# Tuning a nanobody against a CARDB domain protein

The target, a CARDB domain-containing protein from Pseudomonadota: MASGTLGQADLAATTNTAVYTVPAGKVASFNVNVLNRTTSNVTVRMAISATSSPTNSEFLEYEATVPANGVMERTGLVASAGKNLVIYASSTGVSVNVFGFEE

The starting binder, a 114-residue nanobody: QVQLVESGGGLVQAEGSLRLSCLVSGDGFSYFYLGWYRQAPGKQREFVARILAGDHTKYADSVRGRFTISKDNSKKTLYLQMGSLQPEDTAVYYCRLLGFGDYWGQGTQVTVSS

Predicted starting complex, target first:
């Protein structure tokens, strides 16, 4: 079993980004780190979704505030084949890192 | 930083049972993988069992049916219930957490006598 980085992104503002997609035939178990590199608060949305356009039921975070220079983490997430980890930020300057494994 | 402390090891007779605990402390209980490994004298450390954050379990063939891995997130504790113990199960048992880092405990000795 190998653990490692499953996805990384420097987010565009106000844009859904599929930072990680679970490969066909796999189940993924992972943690997500969201870093606000800016000196202002940003808001983020986080979803596990079949597409890059999440429906309301797919959100884990919706307009959650990440403080200036702060971090938001979601841990112990599991997603099945074909699901996307979709992140949206209100401004640029937000990094996303996904750590986990696929089996 | 995350610290893992195993307990519950000891000397037990064959066919006996033990329950191992692994207490997680430090930067919170942030994992996607919790596991037990063991190392007998003169052997390489080997996989025993693991449980994912989603409660999916996997066991080494040598322990399937005899050992049960479980966790209690509220107590930040990983467990290994070991039944039908045999002398071949004698080893130092280590817990492992994968999260934002890869962390190991210091180990607890399990000795199974005939």
């Amino acid at each position: 079993m190998a653990s490692g980085t499953l996805g990384q992104a420097d987010l565009a503002a106000t844009t859904n980004t599929a930072v990680y997609t679970v490969p066909a035939g796999k189940v993924a178990s992972f943690n997500v780190n969201v870093l606000n590199r800016t000196t202002s608060n940003v808001t983020v949305r986080m979803a596990i979704s079949a597409t890059s356009s999440p429906t309301n039921s797919e959100f884990l975070e919706y307009e959650a505030t990440v403080p200036a220079n702060g971090v938001m983490e979601r841990t112990g997430l599991v997603a099945s084949a074909g699901k996307n980890l979709v992140i949206y930020a209100s401004s640029t300057g937000v990094s996303v890192n996904v750590f986990g494994f696929e089996e | 930083q995350v610290q893992l402390v195993e307990s519950g090891g000891g000397l037990v007779q064959a066919e006996g049972s033990l329950r191992l605990s692994c207490l997680v402390s430090g930067d919170g209980f942030s994992y996607f993988y919790l596991g037990w490994y063991r190392q007998a004298p003169g052997k390489q450390r080997e996989f025993v069992a693991r449980i994912l954050a989603g409660d999916h379990t996997k066991y080494a063939d040598s322990v399937r049916g005899r050992f049960t891995i479980s966790k209690d997130n509220s107590k930040k504790t990983l467990y290994l219930q070991m039944g039908s113990l045999q002398p071949e199960d004698t080893a130092v048992y280590y817990c492992r957490l994968l999260g934002f880092g890869d962390y190991w405990g210091q180990g607890t000795q399990v000795t199974v006598s005939s």

The site spans the target's strand residues S29 to N33, E73, F99, F101 and E103, along with its loop residues M1, S3, G4, T75, G76 and G100. Numbering runs sequentially along each chain rather than following an antibody scheme.

All structures and binding outcomes here are computational estimates, and none has been measured. Each variant is compared with the baseline, the best design so far. The first baseline is the starting nanobody, which has no reliably predicted position on the target.

## 1. L98I

What's the predicted effect of L98I on binding?

Result: Negative. This CDR3 mutation keeps a greasy side chain but moves its branch closer to the backbone. Neither version docks convincingly, so contacts can't explain the decline. L98 stays.

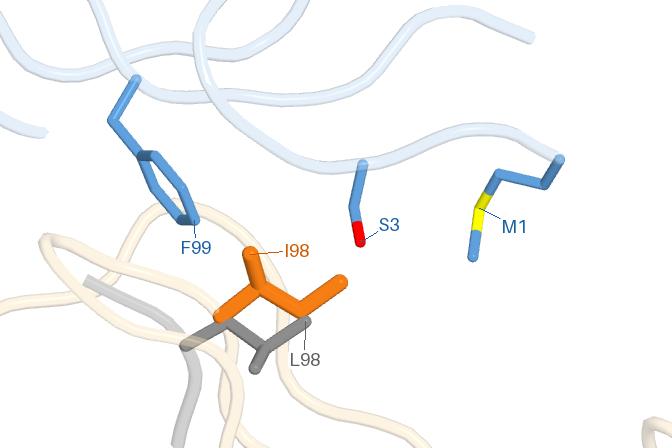
L98I near target M1, S3 and F99, with the old side chain in gray, the new one in orange and target residues in blue. Here and below, any dashes link polar atoms that lie close in one sampled model; a bond that most other predictions lack is treated as absent in the text.

## 2. S30F

How would S30F change the modelled interaction with the target?

Result: It would weaken it. A small polar residue in CDR1 becomes a bulky aromatic one, but placement remains uncertain and offers no structural explanation. S30 stays.

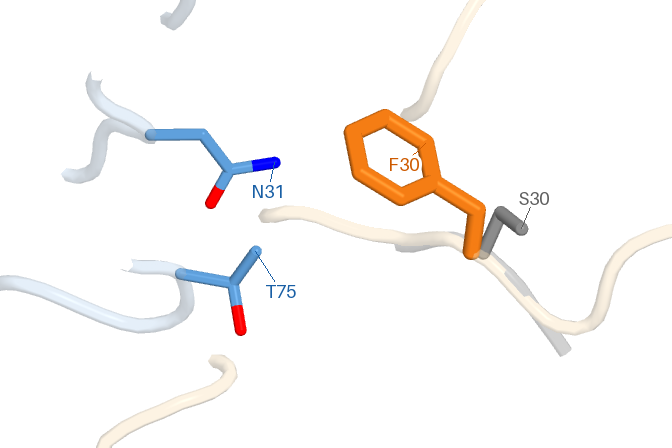
S30F near target N31 and T75, with the old binder laid onto the new pose.

## 3. F32Q+R96I+G99L

Would you keep the F32Q+R96I+G99L variant or drop it?

Result: Drop it; predicted binding suffers. CDR1 trades a ring for an amide, while CDR3 loses a positive charge and a flexible glycine. No dependable pose emerges, and the mutations' separate effects are unknown.

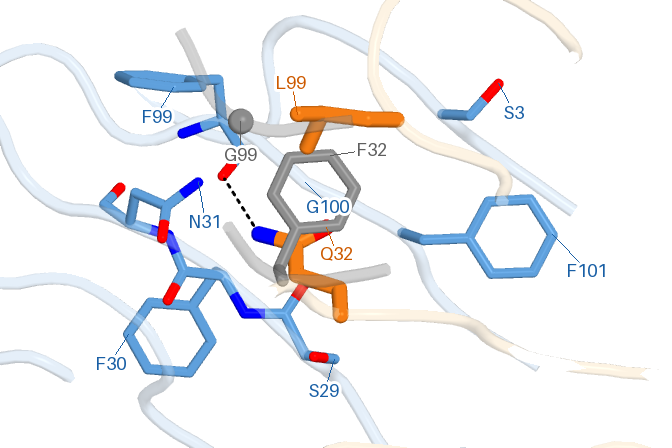
F32Q and G99L with target S3, S29 to N31 and F99 to F101.

## 4. F100P

Does F100P leave predicted binding unchanged?

Result: No, it goes down. Proline removes an aromatic ring from CDR3 and constrains the backbone. Either could matter, but with docking still unresolved there are no contacts to judge by. F100 stays.

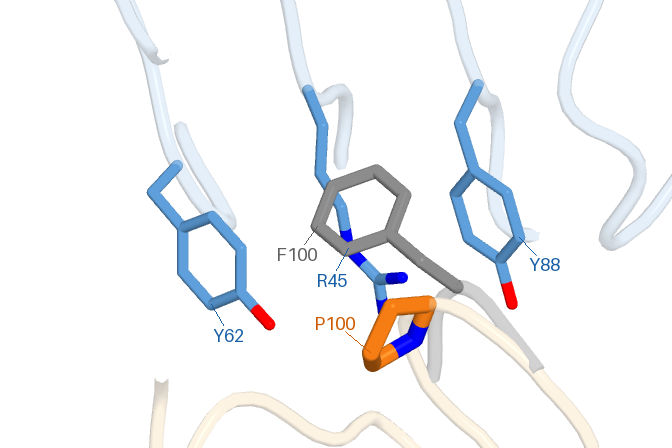
F100P near target R45, Y62 and Y88, with the old binder laid onto the new pose.

## 5. F100W

What effect is F100W expected to have on binding?

Result: Positive. The nanobody now takes up a well-defined position, with W100 resting against target N31, V32, N33, E73, T75 and F99. Much of this patch is polar. Tryptophan's broad double ring, with its polar NH, plausibly covers it better than phenylalanine can. This variant becomes the baseline.

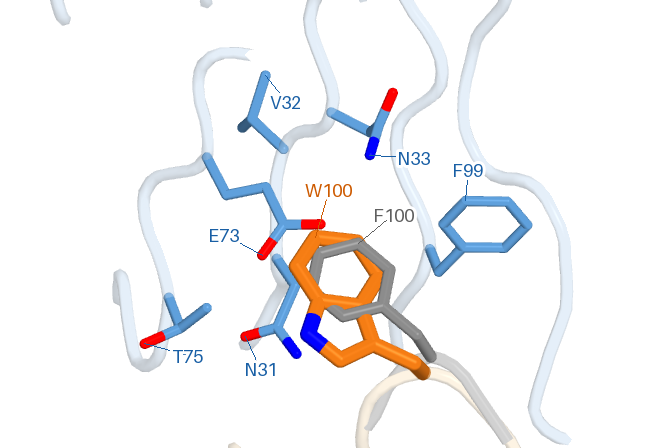
F100W with target N31, V32, N33, E73, T75 and F99.

## 6. W100Q

How would W100Q change the predicted interaction?

Result: It would weaken it greatly. The ring that lay across target N31 to N33 is gone, and so is the defined pose. Glutamine can hydrogen-bond, but polarity apparently can't substitute for a broad, flat surface. W100 stays.

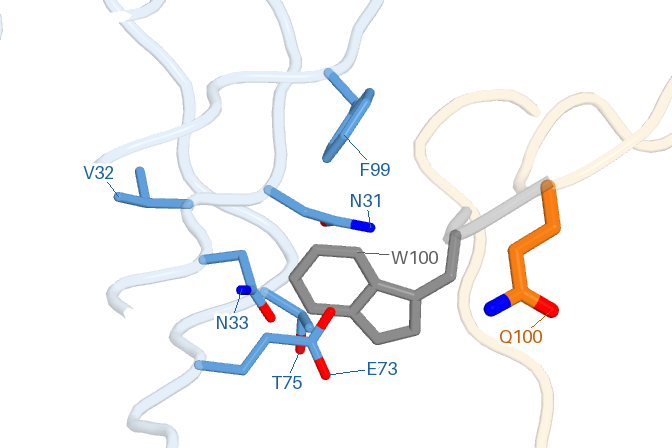
W100Q with target N31 to N33, E73, T75 and F99.

## 7. F32T

Would you keep or drop F32T?

Result: Drop it; computed binding suffers. In the baseline, CDR1's F32 lies against target S29, F30, N31, F99, G100 and F101. With threonine, docking becomes uncertain. Its short, partly polar side chain may offer too little to this aromatic-rich surface.

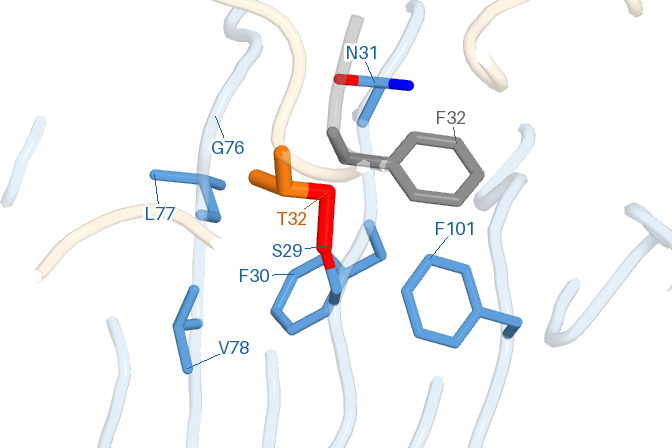
F32T with target S29 to N31, G76 to V78 and F101.

## 8. F32H

Does F32H leave modelled binding unchanged?

Result: No, it goes down sharply. Histidine keeps a ring where F32 meets target F30 and F101, yet the nanobody no longer settles in place. Nonpolar character seems to matter more here than simply having a ring. F32 stays.

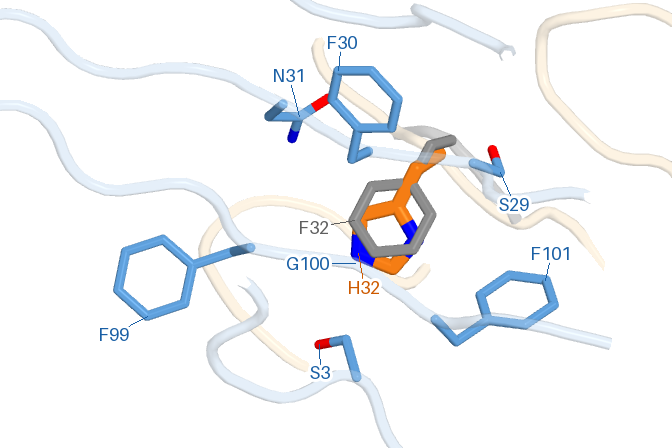
F32H with target S3, S29 to N31 and F99 to F101.

## 9. W100L

What's the computed effect of W100L on binding?

Result: Negative, and strongly so. Leucine is hydrophobic but probably too small to span the target from N33 to F99 as tryptophan does, and no reliable pose remains. Greasiness alone appears insufficient here, so W100 stays.

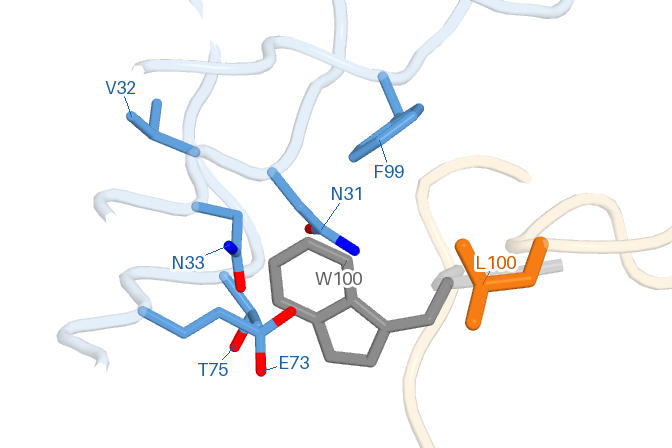
W100L with target N31 to N33, E73, T75 and F99.

## 10. F32L

How would F32L change the expected interaction with the target?

Result: It would strengthen it greatly. L32 keeps contact with target F30, N31 and F101, while giving up S29, F99 and G100. Elsewhere, binder Y33 now meets target M1, binder L52 reaches target F101, and binder R96 hydrogen-bonds to target S3.

A likely reading is that trimming the side chain lets neighboring residues settle closer, while leucine retains the nonpolar character that threonine and histidine dilute. A residue can touch less and still improve the whole interface. This is the new baseline.

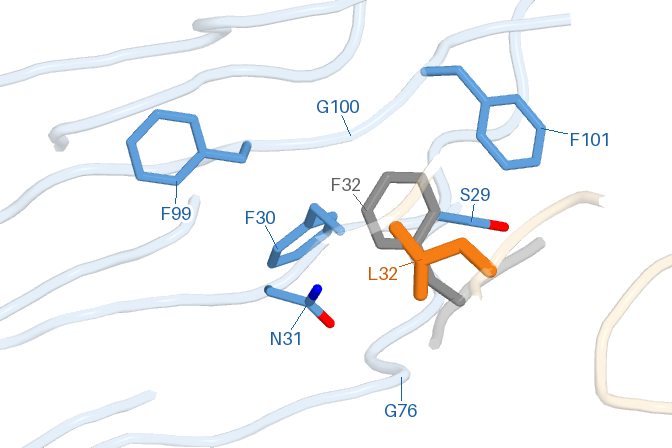
F32L with target S29 to N31, G76 and F99 to F101.

## 11. G99S

Is G99S a variant to keep or drop?

Result: Drop it; predicted binding suffers badly. Binder G99 only grazes target N31 and F99, yet serine here leaves the pose unresolved. Those faint contacts explain little. Glycine may permit a CDR3 bend or a close approach that any side chain would hinder.

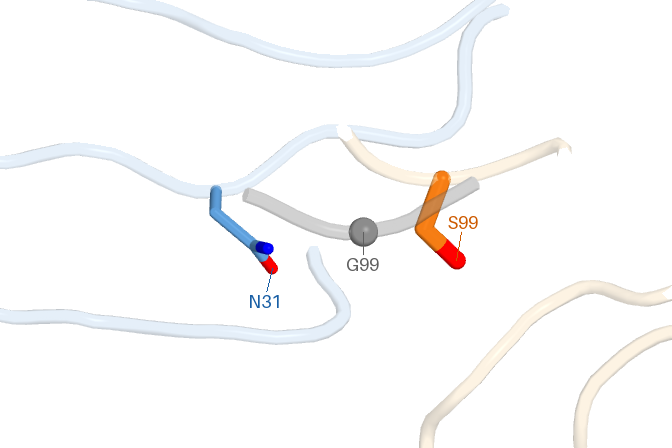
G99S near target N31, with the variant laid onto the baseline's pose.

## 12. S30R+L98I+G99S

Does S30R+L98I+G99S leave computed binding unchanged?

Result: No, it falls steeply. In the baseline, binder S30 has no consistent partner, L98 leans on target S3 and F101, and G99 brushes the surface. The variant loses that arrangement. G99S was very costly alone and could account for this, so we learn little about its companions. The baseline stands.

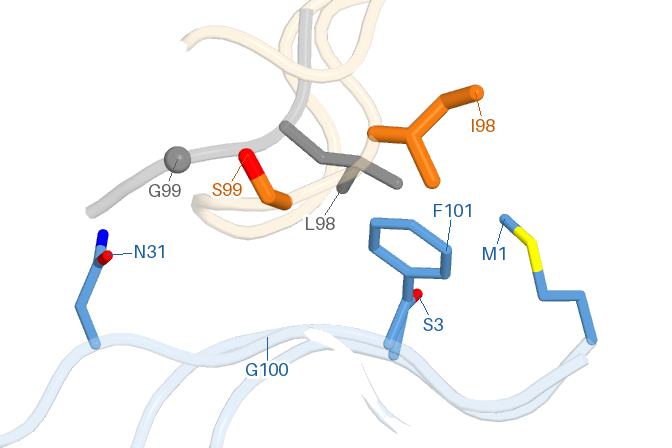
L98I and G99S near target M1, S3, N31, G100 and F101, with the variant laid onto the baseline's pose.

## 13. Y33H

How is Y33H predicted to affect binding?

Result: Negatively, by a wide margin. CDR1's Y33 nestles against target M1 and F101, and with histidine the docking is no longer dependable. The smaller, more polar ring is probably a poorer partner for these hydrophobic side chains. Y33 stays.

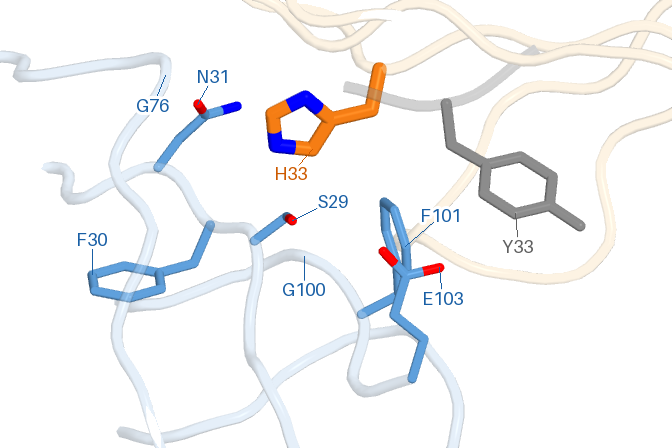
Y33H with target S29 to N31, G76, G100, F101 and E103.

## 14. G28S+D55G+L98I

How would G28S+D55G+L98I change the modelled interaction?

Result: It would strengthen it. Binder positions 28 in CDR1 and 55 in CDR2 make no lasting target contact before or after. At 98, isoleucine keeps leucine's contact with target F101 and trades S3 for G100.

That shift might improve the fit, but L98I alone hurt the starting design, and the other mutations could act through loop shape or charge. The credit can't be divided. All three enter the baseline.

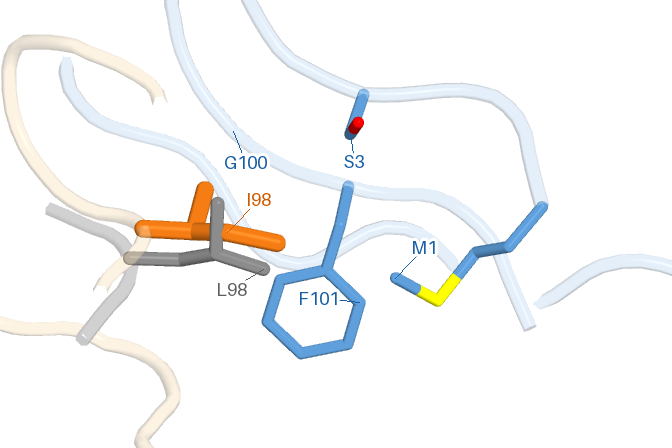
L98I with target M1, S3, G100 and F101.

## 15. R50H

Would you keep R50H or drop it?

Result: Drop it; expected binding suffers. CDR2's R50 forms a salt bridge with target E103, which the shorter, mostly neutral histidine scarcely reaches.

The interface also shifts. Binder R96 moves its hydrogen bond from target S3 to the M1 backbone, I98 exchanges target G100 for S3, and W100 loses target F99. The binder's G99 backbone gains a hydrogen bond to target N31, but these adjustments apparently don't make up for the lost charge pair.

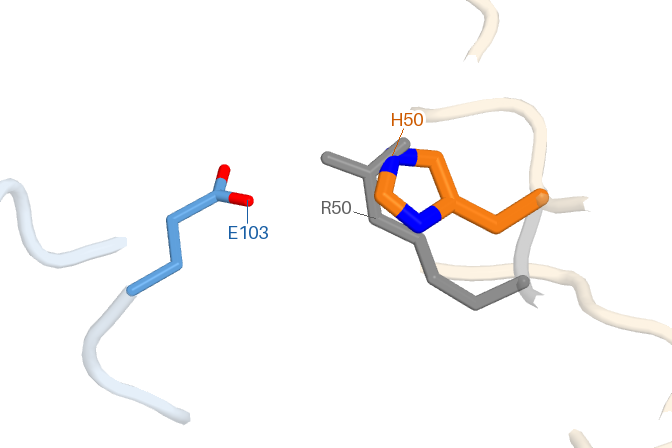
R50H with target E103.

## 16. W100Y

Does W100Y leave predicted binding unchanged?

Result: No, it drops heavily. Tyrosine still touches target N31, E73, T75 and F99, and even adds a hydrogen bond to E73, but it loses V32 and N33. Together with the other substitutions here, this suggests that the full breadth of tryptophan is worth more than an added polar contact. W100 stays.

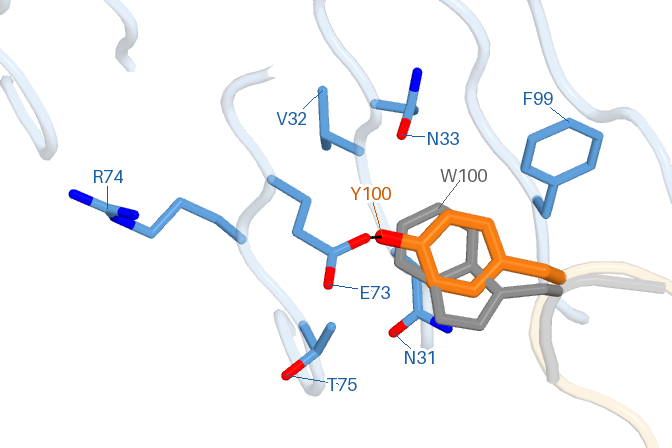
W100Y with target N31 to N33, E73 to T75 and F99.

## 17. R50Y

What's the modelled effect of R50Y on binding?

Result: Negative, severely so. Uncharged tyrosine can't replace the salt bridge to target E103, and the nanobody loses its defined placement. Both substitutions at this position point to a need for arginine's reach and positive charge. R50 stays.

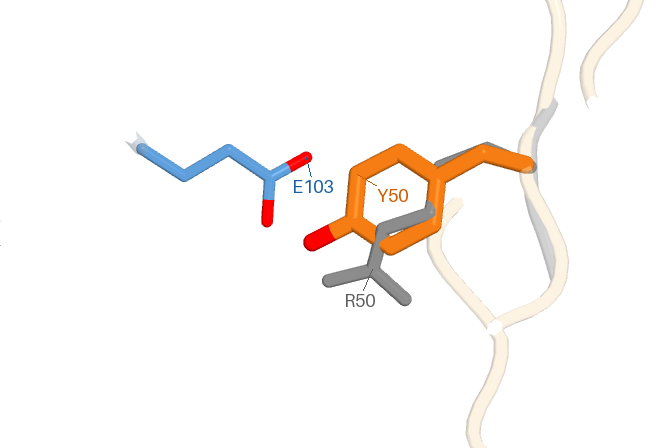
R50Y near target E103, with the variant laid onto the baseline's pose.

## What this target wants

The best design overall comes from variant 14 and carries G28S+F32L+D55G+L98I+F100W. It docks confidently and is predicted to bind far better than the start.

Its sequence: QVQLVESGGGLVQAEGSLRLSCLVSGDSFSYLYLGWYRQAPGKQREFVARILAGGHTKYADSVRGRFTISKDNSKKTLYLQMGSLQPEDTAVYYCRLIGWGDYWGQGTQVTVSS

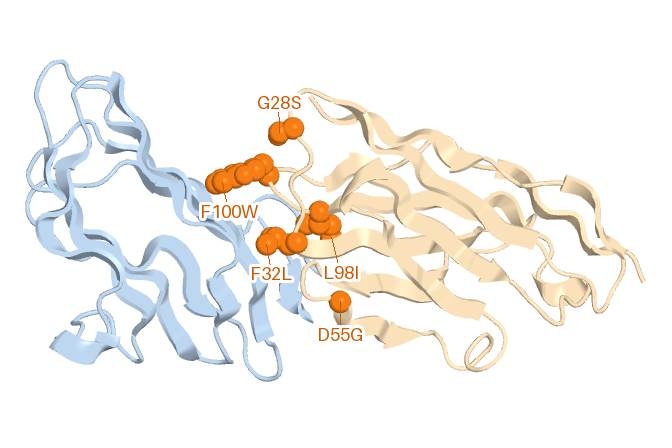
The final complex, with the target in pale blue, the binder in pale orange and side chains that differ from the start as orange spheres.

The predictions favor tryptophan at binder position 100, spread across target N31 to N33, E73, T75 and F99, with glycine just before it. They also favor a hydrophobic cluster around target F101, made of binder L32, Y33, L52 and I98. Position 32 does best with a medium-sized nonpolar side chain, and 33 prefers tyrosine to histidine. The case for isoleucine over leucine at 98 remains open.

Polar contacts complete the modelled interface. Binder R50 pairs with target E103, while binder R96 and D102 hydrogen-bond to target S3, though neither of those two was tested alone.

On these predictions, avoid smaller side chains at binder position 100, polar ones at 32, histidine at 33, serine at 99, and giving up the positive charge at 50.